# Shaping a nanobody against a bacterial helical surface

The target is a bacterial nucleotide modification associated domain-containing protein, or possibly one domain of it. The site is built mostly from helices and mixes hydrophobic side chains with polar and charged ones.

Target sequence: MKKINEDKMTFMQDILGIQTDMGVEMLRAACECVQLFDTKQLDYGSSNIALGGEMGIAVRLQDKVSRMRNLLLKELKGDANVNHESLEDTFKDAANYGMIGLILKRGLWK

Starting nanobody: QVQLQESGGGLVQAGGSLRLSCAASGTSRSLGSAGWYRQAPGKEREFVAAIAGSGNTFYADSVKGRFTISRDNAKNTVYLQMNSLKPEDTAVYYCAVVLEDEDGGFGIAYWGQGTQVTVSS

Predicted structure:
């Protein structure tokens, strides 16, 4: 994942009118989500990411929530092999499915 | 290479039943979520039924009470039991499956080539 230039982050904060520290952290997380999505779009294409329309997004989100639960349960049991990057990627995938759902609703997913 | 084999389509009289199967092969990954979609001539592809990795099922209003989606994880196979078939159910039926990634990414959605279901009046 490419690091975001901090001068460009400040520029985006100004354009978006972000006023809170948590808003800045939200923006940073959103940029990371977009980077992950763009990589998967290049690798898989649109039809391979979505399971057929808005209902497919809902079904896929359930799977991501289930994976989050499973990874979190492993952490609670002290499993030393839980990969933090795997949990982060699962959070990003869930966020991205929400955004794909918006794009689908707008008629722009192709 | 992942392959989906759809079977169970064909010609059936109105009121009859068919059971569609969609088996995934050529992979060591487990079956995650899956669904069935259909497309009649001149119409857009429409959602029919889906089953989440959790086992929760979803149905289009037009098929609720008549169709049942299920899966057999040991066989990496998804089924669609279609009862009380109507001429309006005539379409090409496509299965779509998502195989789970080892690292929990998006997963890849694979589509079958489709199987024709024709319901005569």
């Amino acid at each position: 994942m490419k690091k975001i230039n901090e001068d460009k982050m400040t520029f985006m904060q100004d354009i978006l009118g972000i006023q809170t520290d948590m808003g800045v952290e939200m923006l940073r997380a959103a940029c990371e989500c977009v980077q992950l999505f763009d990589t998967k779009q290049l690798d898989y294409g649109s039809s391979n990411i979505a399971l057929g329309g808005e209902m497919g997004i809902a079904v896929r989100l359930q799977d991501k929530v289930s994976r989050m639960r499973n990874l979190l349960l492993k952490e609670l049991k002290g499993d030393a092999n839980v990969n933090h990057e795997s949990l982060e990627d699962t959070f990003k995938d869930a966020a991205n499915y929400g955004m794909i759902g918006l794009i689908l609703k707008r008629g722009l997913w192709k | 290479q992942v392959q989906l084999q759809e079977s169970g389509g064909g010609l059936v009289q109105a009121g009859g039943s068919l059971r569609l199967s969609c088996a995934a092969s050529g992979t060591s990954r487990s079956l995650g979520s899956a669904g069935w979609y259909r497309q009649a001539p001149g119409k857009e592809r429409e959602f029919v039924a889906a089953i989440a990795g959790s086992g929760n099922t979803f149905y289009a209003d037009s098929v609720k009470g008549r169709f049942t989606i299920s899966r057999d994880n040991a066989k990496n196979t998804v089924y669609l039991q279609m009862n009380s078939l109507k001429p309006e159910d005539t379409a090409v039926y496509y299965c779509a499956v998502v195989l789970e990634d080892e690292d929990g990414g998006f997963g890849i959605a694979y589509w079958g080539q489709g199987t024709q279901v024709t319901v005569s009046s």

All structures and binding effects here are computational predictions, with no experimental measurements behind them. Positions run sequentially along each chain, without antibody numbering.

The nanobody begins with its CDR1 and CDR2 loops near target Q62 and D63, its framework against target L51, G52 and M55, and CDR3 reaching toward target N48, R60 and Y97. Each step makes two swaps in the running best, which is replaced only when predicted binding improves.

## CDR1, CDR2 and the target's D63 helix

Step 1 swaps S to Y at position 33 in CDR1 and G to N at position 105 in CDR3. The pair is predicted to impair binding severely. Binder S33 originally hydrogen bonds to target D63, and the backbone of G105 to target K64. The variant cannot be placed reliably, so its contacts are unknown. Tyrosine may crowd a spot suited to serine, or asparagine may restrict the loop.

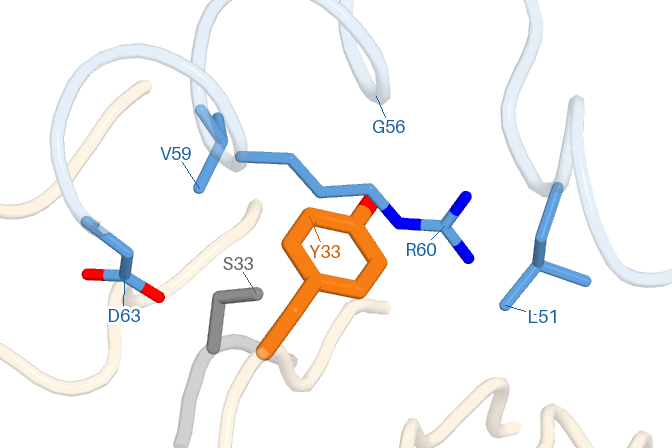
S to Y at position 33 beside target V59, R60 and D63, with the old side chain gray, the new one orange and target residues blue. Here and below, any dashes link polar atoms that lie close in one sampled model; the discussion ignores those that don't recur across predictions.

Step 2 tries S to H at position 33 with A to Y at position 52 in CDR2, and is predicted to impair binding. Two small residues, one bonded to target D63 and the other resting against target Q62, give way to rings. Crowding against this helix is plausible, though there is no dependable pose to confirm it.

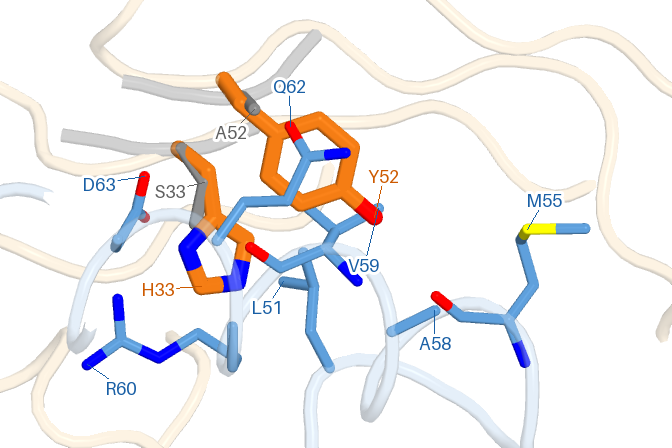
A to Y at position 52 and S to H at position 33, overlaid on the earlier pose near target V59, Q62 and D63.

In step 3, S to I at position 54 in CDR2 and G to L at position 104 in CDR3 leave predicted binding about the same. Binder S54 only grazes the target, whereas I54 makes a backbone hydrogen bond to target D63. Position 104 trades a backbone bond to target K64 for one to K40, and its new side chain lies against target Y44. Binder A52 loses target Q62, so gains and losses may cancel.

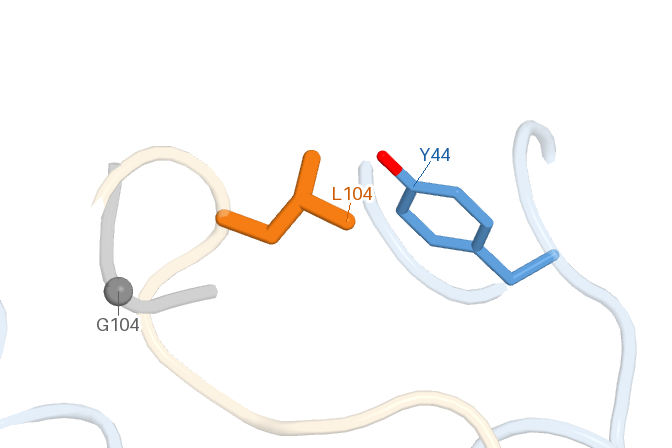
G to L at position 104 beside target Y44, with the old binder overlaid on the new pose.

Step 4 pairs G to S at position 32 in CDR1 with A to M at position 52. This is predicted to impair binding greatly. Binder G32 has no steady contact to lose, while A52 sits against target Q62. The new arrangement is uncertain, but as in step 2, a larger residue at 52 may lack room. Losing glycine could also strain CDR1.

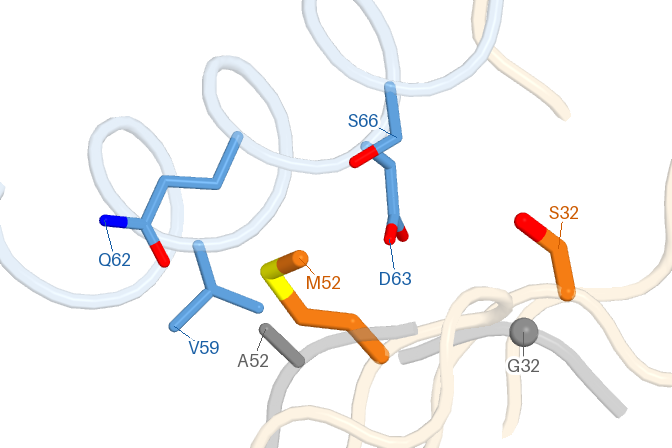
A to M at position 52 and G to S at position 32, near target V59, Q62, D63 and S66.

For step 5, the swaps are A to E at position 50 in CDR2 and V to F at position 97 in CDR3, together predicted to impair binding. The old residues just brush target V59 and L51, respectively. No trustworthy pose emerges, but a charge beside hydrophobic V59 could be costly, as could a bulky ring at the base of CDR3.

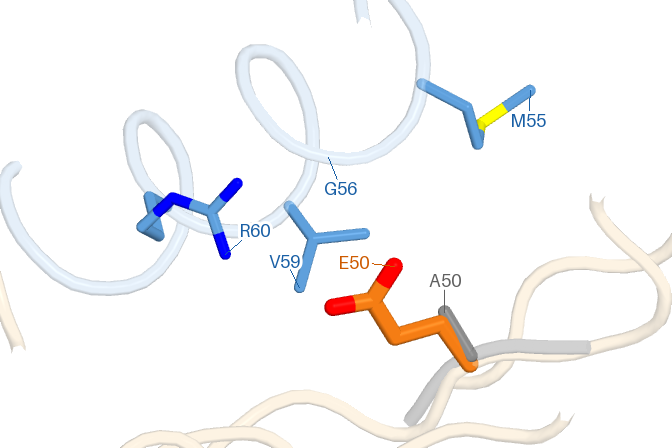
A to E at position 50, near target M55, G56, V59 and R60.

Step 6 combines S to G at position 33 with G to T at position 107 in CDR3, and is predicted to impair binding sharply. Glycine lacks the hydroxyl that binder S33 offers target D63. Threonine adds a branched side chain where G107 skims target N48 and R60. The variant's contacts are unresolved, but both larger and smaller replacements at 33 have now accompanied losses, suggesting that serine's bond matters.

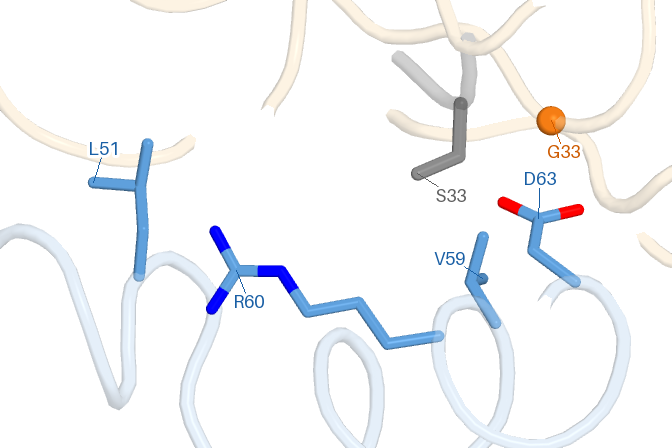
S to G at position 33, near target L51, V59, R60 and D63.

## CDR3 around target N48 and R60

Step 7, still from the starting design, makes G to K at position 53 in CDR2 and I to V at position 108 in CDR3. Predicted binding is essentially unchanged. Position 53 bonds to target D63 through its backbone, which lysine also supplies. Valine covers target Y44 and N48 much as isoleucine does, although binder A52 slips away from target Q62.

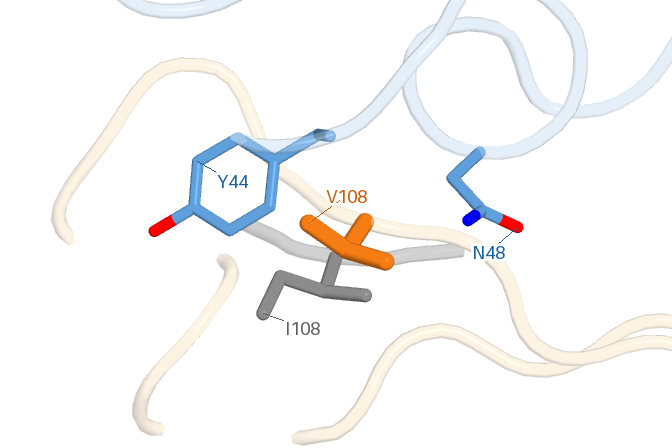
I to V at position 108, beside target Y44 and N48.

Step 8 brings G to L at position 107 and I to W at position 108. The combination is predicted to improve binding and becomes the running best. Where glycine hardly reaches the target, L107 nestles against target N48 and I49. As the pose shifts, position 108 leaves target Y44 and N48 and sets its new ring against V59.

Binder R45 and W111 gain contact with target L51, and binder A50 with target V59. In exchange, binder Y37 loses its hydrogen bond to target L51, V98 loses its packing there, and A52 parts from target Q62. Burying more hydrophobic surface may explain the gain, but neither swap can take sole credit.

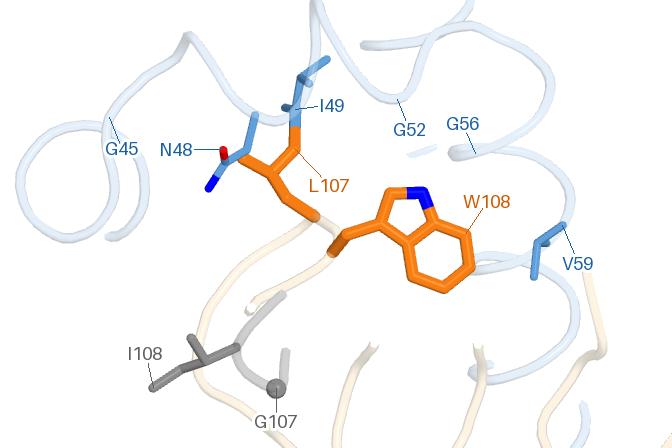
G to L at position 107 and I to W at position 108 near target N48, I49 and V59, with the old binder overlaid on the new pose.

Step 9 makes V to D at position 98 and W to P at position 108, both in CDR3, and is predicted to impair binding heavily. It replaces the valine lying against target R60 and the tryptophan covering target V59. Aspartate might in principle pair with arginine, but no reliable pose shows this. Proline removes the broad ring and constrains the backbone, either of which could hurt.

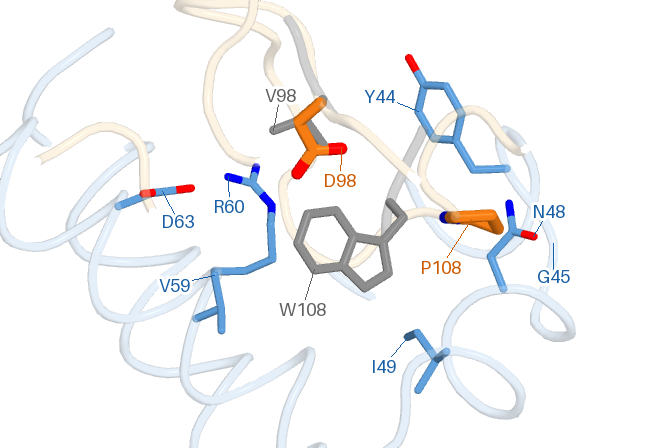
W to P at position 108 and V to D at position 98, overlaid on the earlier pose near target N48, V59 and R60.

In step 10, N to Q at position 56 in CDR2 and V to E at position 98 are predicted to impair binding. Locally, both look attractive: position 56 goes from touching target Q62 to hydrogen bonding with it, and E98 adds a salt bridge while staying against target R60. However, binder F58 loses target M55, and binder D103 approaches the similarly charged target D93. These costs may outweigh polar bonds that must compete with water.

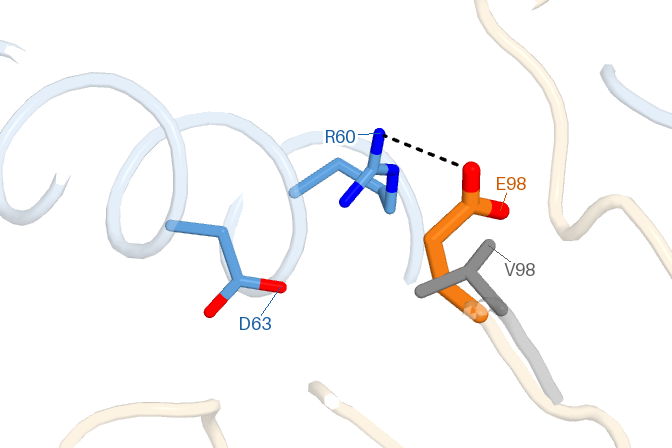
V to E at position 98, beside target R60 and D63.

Step 11 swaps F to L at position 58 in CDR2 and G to N at position 105. The result is predicted to impair binding severely. Binder F58 spans target M55, V59 and Q62, a patch that leucine may cover less well, while G105 lightly meets the area around target Y44 and Y97. The new contacts are uncertain, and since N105 also features in step 1's loss, either swap could be responsible.

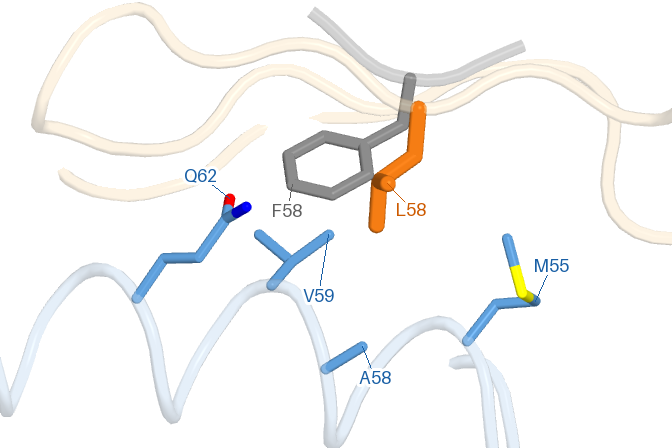
F to L at position 58, near target M55, A58, V59 and Q62.

## The loops facing target K40, D43 and Q62

Step 12 introduces V to R at position 98 and F to L at position 106 in CDR3. These are predicted to improve binding, and both carry forward. Binder F106 sits among target F37, K40, D93, N96, Y97 and I100, with a backbone bond to Y97. L106 instead touches target N48 and bonds backbone to backbone with target D43. Binder R98 stays against target R60 despite their shared positive charge.

Elsewhere, the backbone of binder G104 bonds to target R60 and binder A52 regains target Q62, while binder A50 loses target V59. A better-seated loop may compensate for the repulsion and lost aromatic packing, but the contacts do not clearly explain the gain.

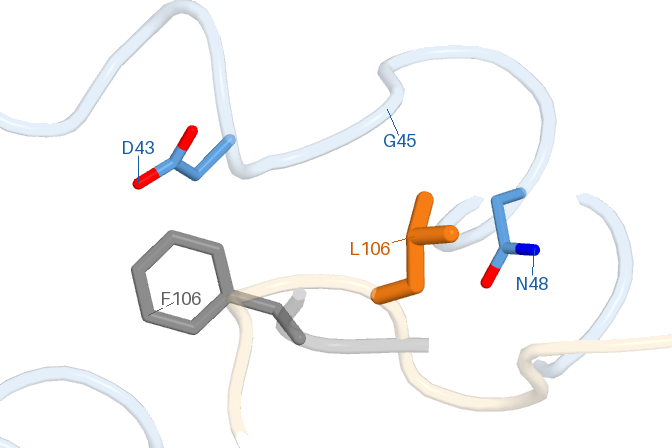
F to L at position 106 near target D43, G45 and N48, with the old binder overlaid on the new pose.

Step 13 pairs N to V at position 56 with G to D at position 104. It is predicted to improve binding, giving a new running best. Valine keeps asparagine's contact with target Q62. D104 gives up glycine's backbone bonds to target R60 and Y97 and makes only glancing contact. The benefit may be indirect: binder D103 forms a salt bridge with target K40, and binder A50 and F58 gain packing against target V59 and A58, respectively.

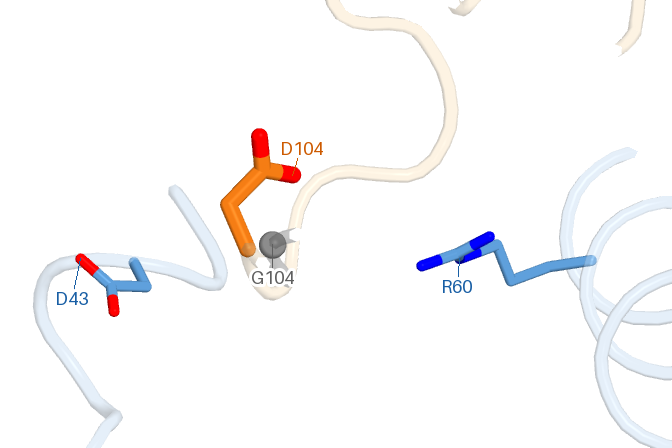
G to D at position 104, beside target D43 and R60.

With S to R at position 30 in CDR1 and A to S at position 109 in CDR3, step 14 has little predicted effect on binding and is not kept. Neither position holds a steady target contact before or after, which fits the outcome.

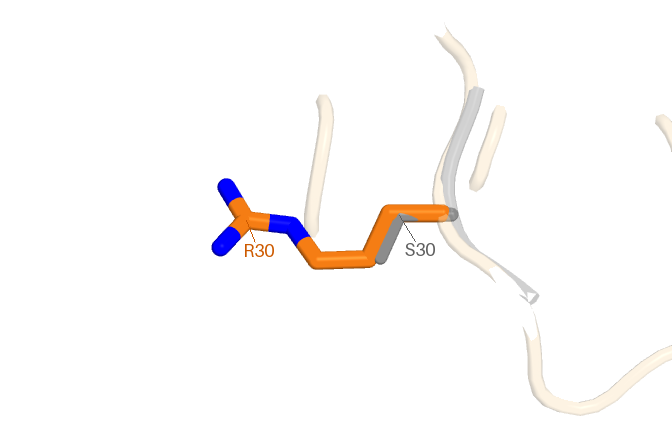
S to R at position 30, with no target residue near enough to be drawn.

Step 15 tries G to Y at position 53 and G to L at position 105, and predicted binding stays level. Binder Y53 preserves the backbone bond to target D63. L105 keeps its bond to target Y97 and loses the one to D43, while settling against target F37, K40 and Q41. Binder D104 also gains packing with target Y44, and L106 a backbone bond to target Y97. The added contacts bring no evident advantage, and the running best stands.

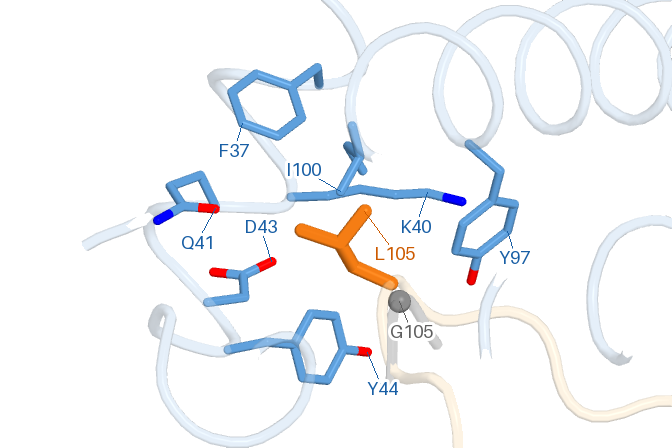
G to L at position 105, among target F37, K40, Q41, D43 and Y97.

## CDR2 and CDR3 across the site

Step 16 makes T to L at position 57 in CDR2 and W to P at position 108, and is predicted to impair binding greatly. Position 57 has no steady contact in either form. Binder W108 covers target V59 and bonds through its backbone to target N48, whereas P108 rests against target Y44 and N48 in a shifted pose. Binder L106 gains packing, but A50 loses target V59 and D103 loses its salt bridge. Proline, which has no backbone NH, plausibly disturbs the whole loop.

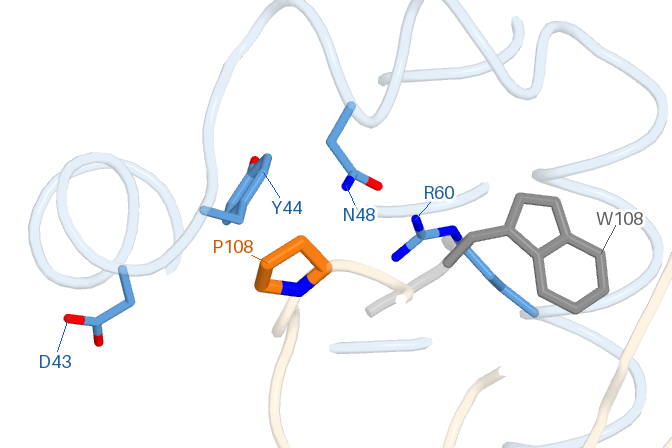
W to P at position 108 near target Y44, N48 and R60, with the old binder overlaid on the new pose.

In step 17, W to P at position 108 comes with A to S at position 109. The pair is predicted to impair binding sharply. The pose moves, leaving P108 off target V59 and only skimming N48 and R60. Position 109, previously unengaged, hydrogen bonds to both of the latter, yet binder F58 loses target A58 and the salt bridge to target K40 breaks. Because S109 is tolerated in step 14, proline is the likelier cause.

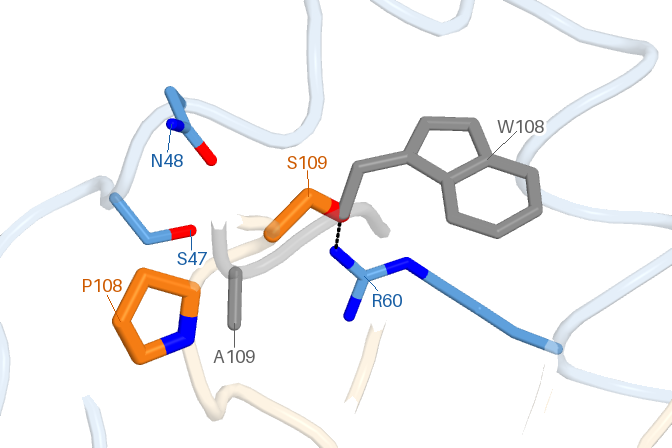
W to P at position 108 and A to S at position 109 near target S47, N48 and R60, with the old binder overlaid on the new pose.

Step 18 combines S to G at position 54 with G to L at position 105, for no appreciable change in predicted binding. Glycine removes binder S54's hydrogen bond to target Q62. L105 again trades the backbone bond to target D43 for packing, here against target F37, K40, Q41 and Y44. The extra packing may roughly offset the lost bonds.

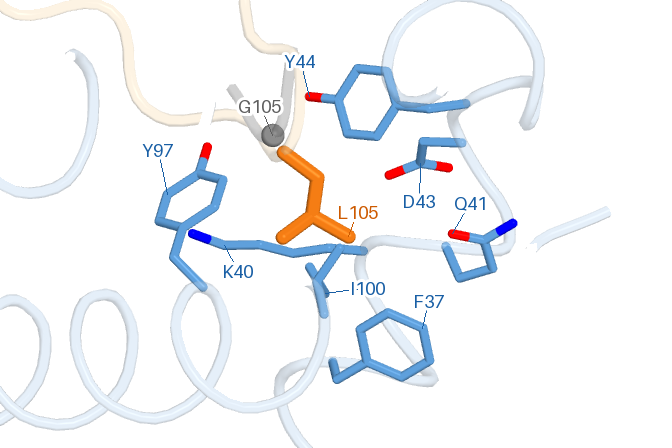
G to L at position 105, near target F37, K40, Q41, Y44 and Y97.

## The whole interface

The best design comes from step 13 and is predicted to bind far better than the start, with moderate confidence in its modelled interface. It carries L107 and W108 from step 8, R98 and L106 from step 12, and V56 and D104 from step 13.

Final nanobody: QVQLQESGGGLVQAGGSLRLSCAASGTSRSLGSAGWYRQAPGKEREFVAAIAGSGVTFYADSVKGRFTISRDNAKNTVYLQMNSLKPEDTAVYYCAVRLEDEDDGLLWAYWGQGTQVTVSS

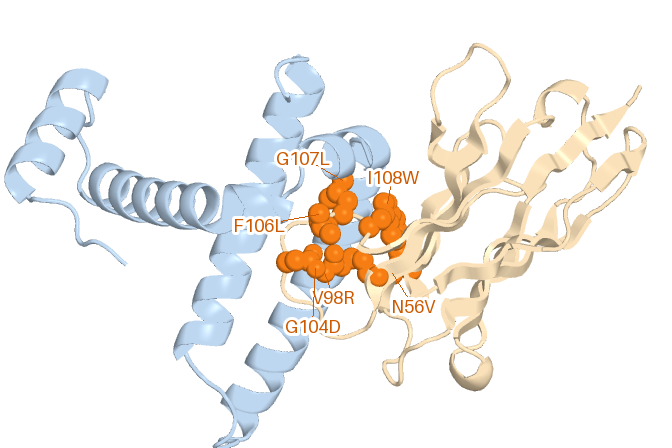
The final complex, with the target pale blue, the binder pale orange and side chains that differ from the start shown as orange spheres.

The predictions favor hydrophobic side chains at binder positions 106 to 108. L106 touches target N48, L107 lies among target I49, G52, G56, I57, R60 and Y97, and W108 covers target V59. Backbone bonds tie CDR3 to target D43, N48 and Y97, and an acid at binder position 103 pairs with target K40. Binder R98, V56 and D104 belong to favored pairs, though no swap is tested alone.

Across the rest of the site, the favored design keeps serine at 33 for target D63, small residues at 50 and 52, and aromatic rings at 47 and 58 over target M55. Framework Y37, R45 and W111 hold target L51 and G52. Binder positions 30, 53 and 54 appear more forgiving, and 105 accepts glycine or leucine.

The predictions argue most consistently against proline at 108 and replacing serine at 33. More tentatively, they discourage bulk at 52, asparagine at 105 and an acid at 98, even with target R60 close enough for a salt bridge.